User: Which surface of the target, a bacterial DUF4286 domain-containing protein, does this nanobody cover?

Target: MFLFNVTTHLDEAQEAEWLHWMQEEHIPTLLKGDYFNSATLTKVMVEEPMGGVTYTVQYTTDHKAIINGLYDRQAADLEAQLMKKFGSEVLSFKTPLKIIGQY

Starting nanobody: DVQLVESGGGLVQPGGSLRLSCAASGDISSALKLGWYRQAPGKQRELVATINDGYYTKYADSVKGRFTISRDNAKNTVYLQMNSLRPEDTAVYYCNALLPNGIRLVKRYWGQGTLVTVSS

Expert: It covers a face of beta strands, including the target's H9, L91 and F93, plus neighbouring loops and the side of a helix. Numbering runs sequentially along each chain, not by an antibody scheme. All structures and outcomes here are computed, so real binding may differ.

User: Each trial mutates the template, the best nanobody so far. What about K33Q in CDR1, where lysine forms a salt bridge with the target's E89 and rests on L91?

Expert: It is expected to help, and becomes the template. Q33 keeps L91 and hydrogen-bonds to E89, as the binder's T50 now does too. Two neutral donors may suit this carboxylate better than one charge.

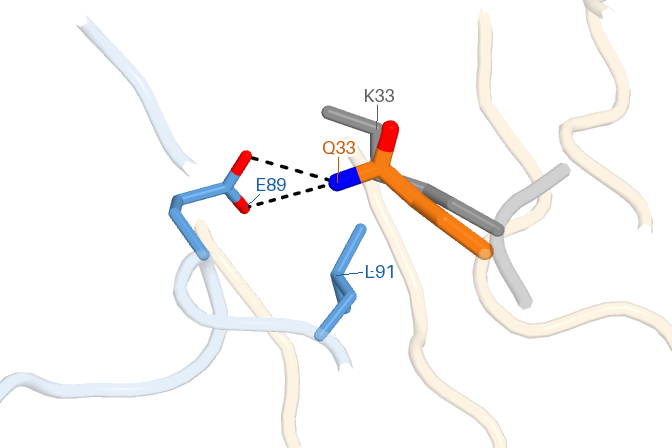
K33Q beside E89 and L91, with the old side chain gray, the new one orange and target residues blue. These views use one predicted model apiece and draw its polar contacts as dashes; the text counts only contacts that most of the models share.

User: What about Q33R with V106K? Q33 bonds to E89, while V106 in CDR3 lies against the target's H9 and E48.

Expert: The pair is predicted to be very damaging. No reliable binding pose emerges. Both side chains become long and charged, which may fit poorly, but their effects cannot be separated.

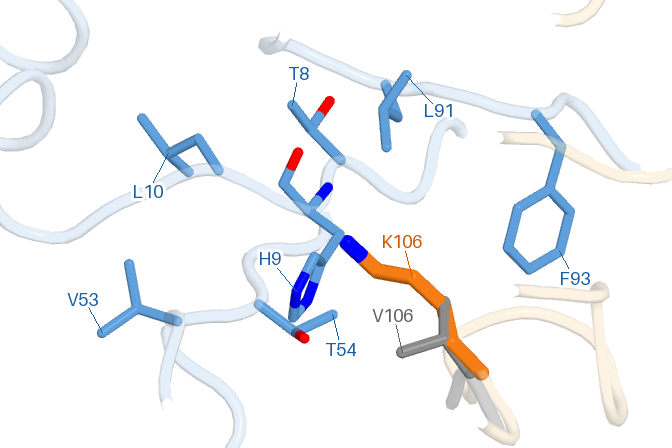
V106K overlaid on the template's pose, near target H9, L91 and F93.

User: And L98Y with K107I in CDR3? L98 leans on the target's H9, and K107 grazes E48.

Expert: Together they are expected to hurt badly. The model cannot place the binder with confidence. Tyrosine may crowd the space beside H9, though K107I could contribute.

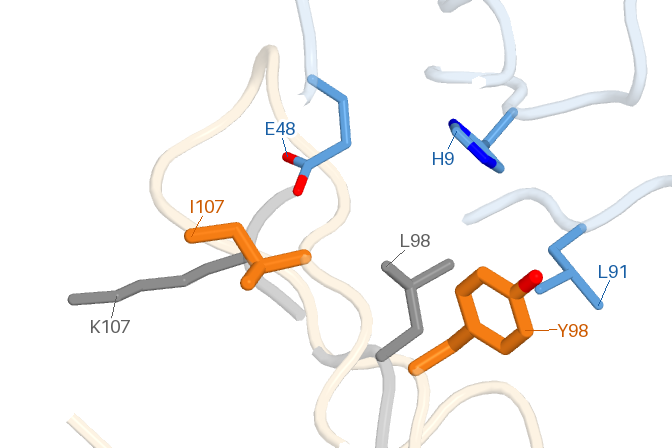
L98Y and K107I with target H9, E48 and L91.

User: How about G54Q with L105H? G54 in CDR2 has no lasting contact, and L105 in CDR3 brushes the target's T7, V44 and F93.

Expert: This is predicted to be advantageous, and both mutations join the template. Q54 reaches the target's helix at E79, while H105 only skims V44, V46 and F93. The added helix contact may explain the gain, but neither mutation is isolated.

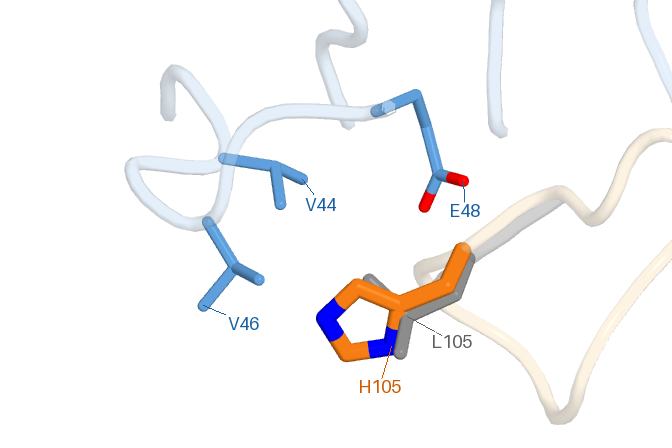
L105H near target V44, V46 and E48.

User: Suppose L32F accompanies L98Y? L32 in CDR1 sits on the target's L91 and F93, and L98 on H9.

Expert: Expect this to hurt severely. F32 adds S92, and Y98 trades H9 for M50 and L91. Despite new CDR3 contacts, the hydrogen bonds to E89 and the S88 backbone vanish, suggesting that the larger rings displace the binder.

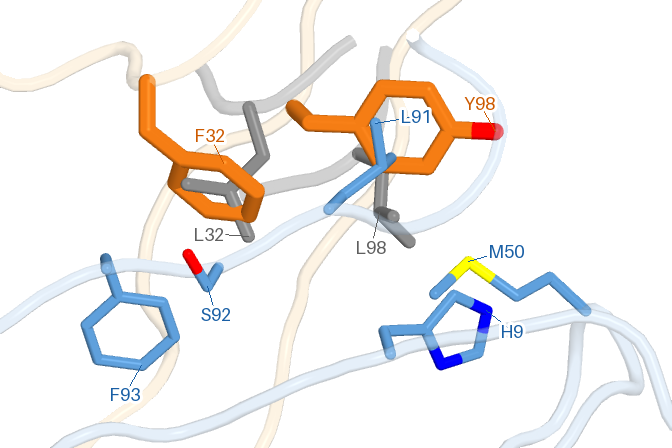
L32F and L98Y among target H9, M50, L91, S92 and F93.

User: What of K58R with L98E? K58 in CDR2 lies along the target's E89, and L98 against H9.

Expert: Heavy damage is predicted, with no dependable pose. Arginine conserves the charge at 58, so a carboxylate replacing the hydrophobic L98 is the likelier culprit.

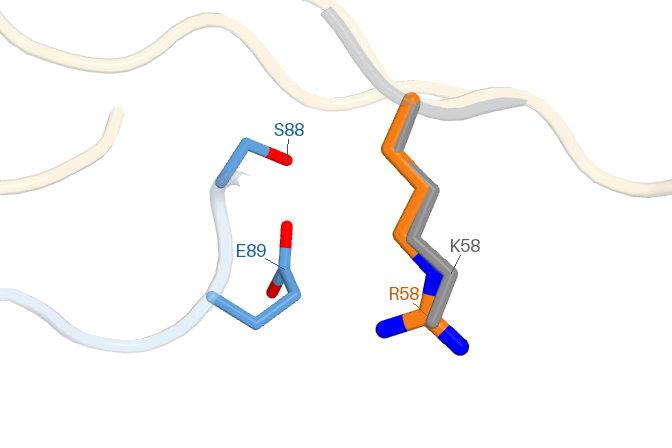
K58R overlaid on the template's pose, beside target S88 and E89.

User: And Y56I with P100L? Y56 in CDR2 covers the target's M83, and P100 in CDR3 meets F93.

Expert: These are expected to hurt greatly. The binder's placement becomes uncertain. Losing either the broad aromatic face or proline's hold on the loop's shape could be responsible.

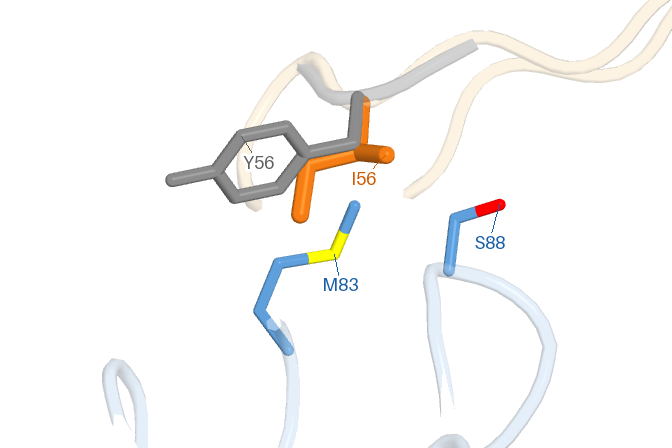
Y56I overlaid on the template's pose, near target M83 and S88.

User: What does R104N do? This CDR3 arginine presses on the target's T56.

Expert: It is predicted to be tolerated, with no real gain, so the template stays. N104 only brushes T56 and its neighbours, while H105 settles against V46. Arginine's charge seems dispensable here.

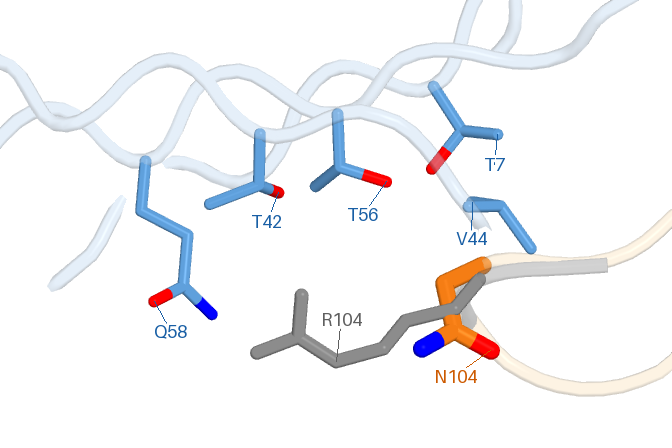
R104N near target T7, V44 and T56.

User: What about V106H, where valine touches the target's H9 and E48?

Expert: This mutation alone is predicted to be highly damaging. No trustworthy pose remains. Together with the trial containing V106K, it suggests that this spot needs a compact, nonpolar side chain.

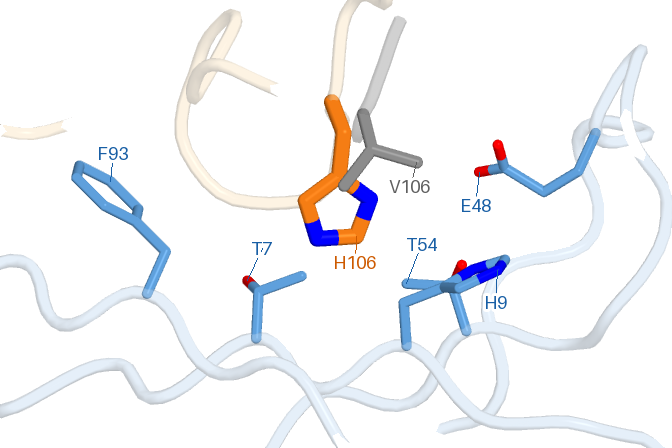
V106H among target T7, H9, E48 and F93.

User: And K58V, replacing the lysine alongside the target's E89?

Expert: It is expected to hurt a great deal. The model finds no convincing arrangement. A branched, nonpolar group may be a poor neighbour for that carboxylate.

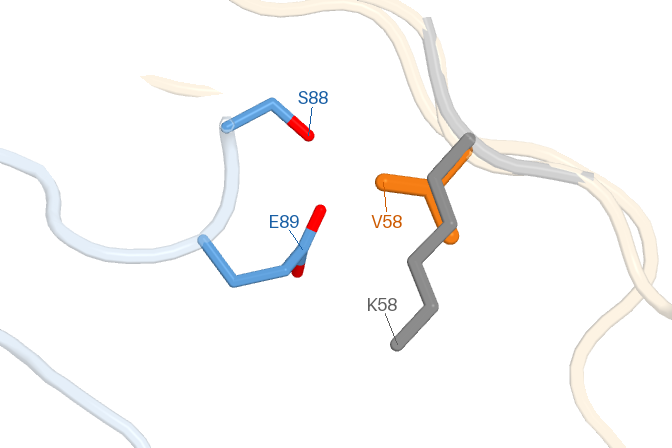
K58V overlaid on the template's pose, beside target S88 and E89.

User: How does K58N fare with R104V? K58 contacts the target's E89, and R104 contacts T56.

Expert: The combination is expected to help, and both are carried forward. N58 lightly touches S88 and E89, and V104 keeps T56. The binder's L98 and V106 gain M50 as its W110 lets go, and I103 packs against N5. Snugger CDR3 seating may be the reason, though the credit cannot be divided. Position 58 evidently can do without a charge.

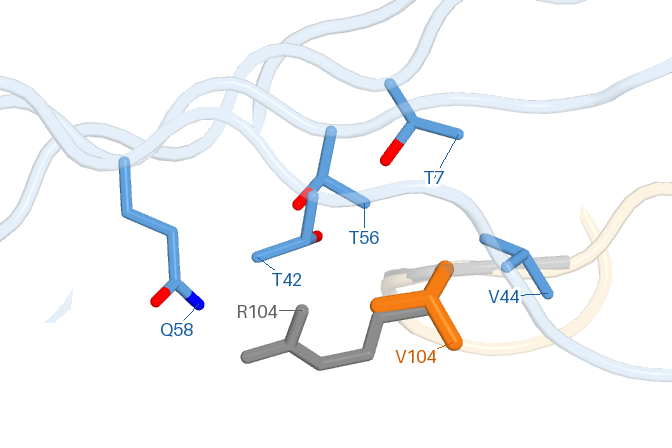
R104V near target T7, V44 and T56.

User: What about K107D? The lysine just skims the target's E48 and M50.

Expert: It is predicted to be damaging. D107 makes no stable contact, and M50 loses the binder's L98 and V106 while regaining W110. Repulsion from this acidic target loop may shift CDR3.

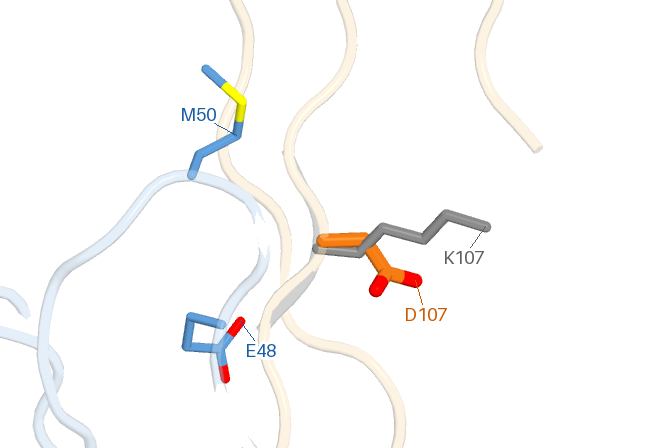
K107D near target E48 and M50.

User: And T50E with P100V? T50 in CDR2 hydrogen-bonds to the target's E89, and P100 rests on F93.

Expert: They are expected to hurt considerably. V100 still meets F93, but E50 puts a negative charge beside E89. The Q33 and N52 hydrogen bonds disappear, as does L98's contact with H9. Repulsion is a plausible cause, although losing proline may also matter.

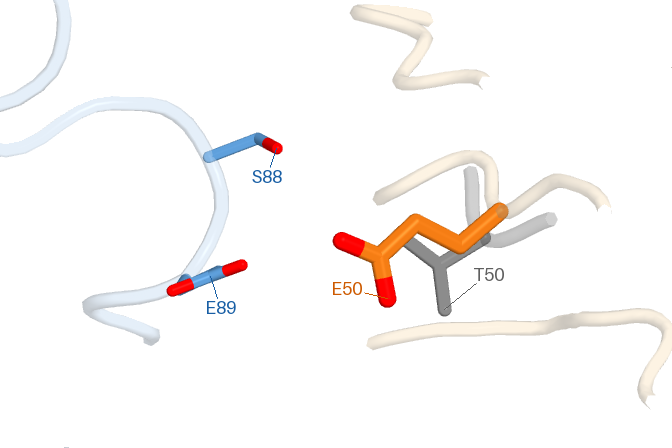
T50E beside target S88 and E89.

User: How about Y56W with N58R? Y56 lies on the target's M83, and N58 grazes S88 and E89.

Expert: The prediction is that both together are tolerated, without improving on the template. W56 retains M83 and R58 lies against E89. Another aromatic and another polar residue apparently fill the same roles.

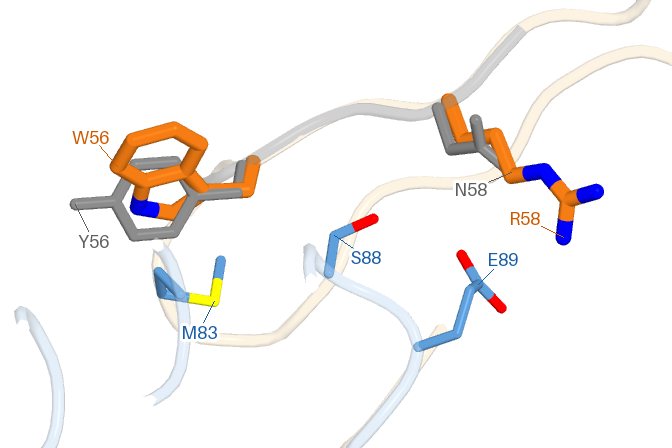
Y56W and N58R with target M83, S88 and E89.

User: What about Q54N, shortening the side chain that meets the target's E79?

Expert: It is expected to make little difference, so Q54 stays. N54 keeps the contact and adds a hydrogen bond to E79, which may gain little if it merely replaces one to water.

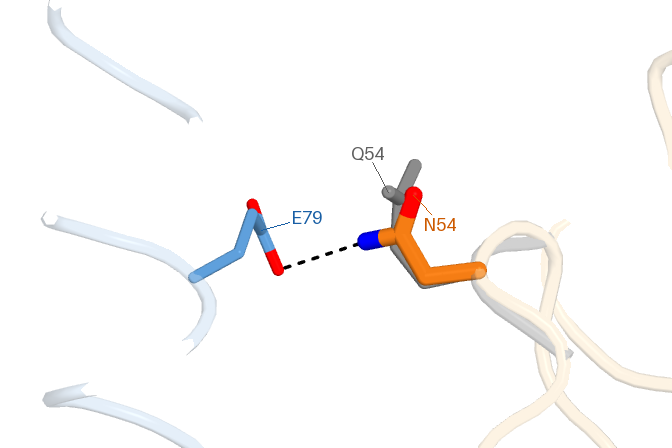
Q54N beside target E79.

User: And L32F with N52V? L32 touches the target's L91 and F93, while N52 in CDR2 bonds to the S88 backbone.

Expert: This pair is predicted to be severely damaging. No pose is credible. Valine's side chain cannot make that hydrogen bond, and phenylalanine may be too bulky, so either could be at fault.

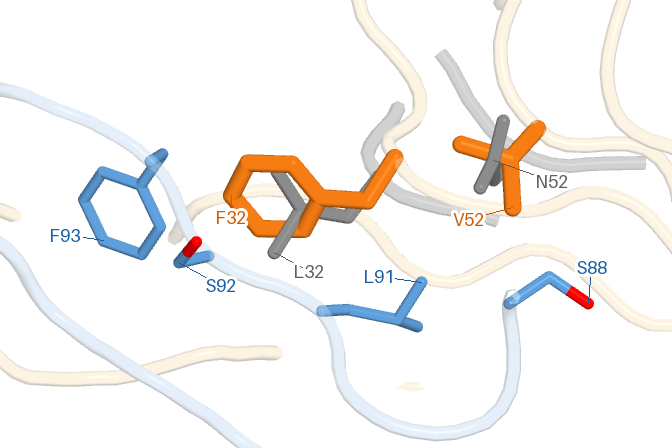
L32F and N52V with target S88, L91, S92 and F93.

User: Which design comes out best overall?

Expert: The template carrying K33Q, G54Q, K58N, R104V and L105H, which is predicted to be far better than the start and has a confidently modelled interface.

Sequence: DVQLVESGGGLVQPGGSLRLSCAASGDISSALQLGWYRQAPGKQRELVATINDQYYTNYADSVKGRFTISRDNAKNTVYLQMNSLRPEDTAVYYCNALLPNGIVHVKRYWGQGTLVTVSS

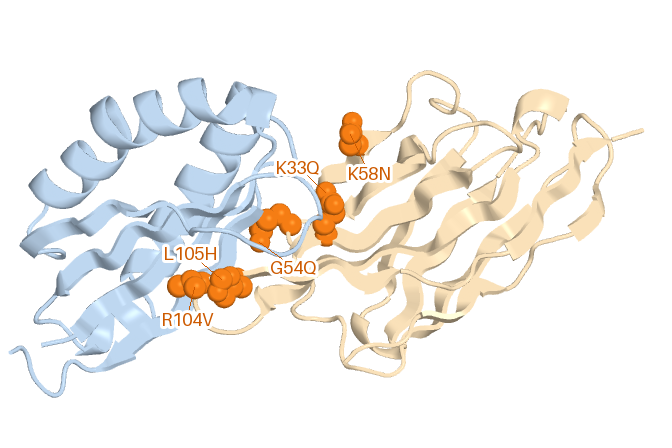
The final complex, with the target pale blue, the binder pale orange and the changed side chains as orange spheres.

User: So what does this target want from a binder?

Expert: The predictions favor a nonpolar core of modest side chains: the binder's L32 and P100 on the target's L91 and F93, and L98 and V106 on H9 and M50. The I103 backbone bonds to the target's N5 and T7, V104 meets T56, and R108 flanks M50.

They also favor neutral hydrogen-bond donors at binder positions 33, 50 and 52, facing E89 and the S88 backbone, with a polar residue at 58. Against the helix, an amide at 54 suits E79 and an aromatic at 56 suits M83.

They argue against histidine at 106, valine at 58 and aspartate at 107. On evidence from paired mutations only, they also discourage rings at 32 and 98, acids at 50 and 98, and replacing N52 or P100.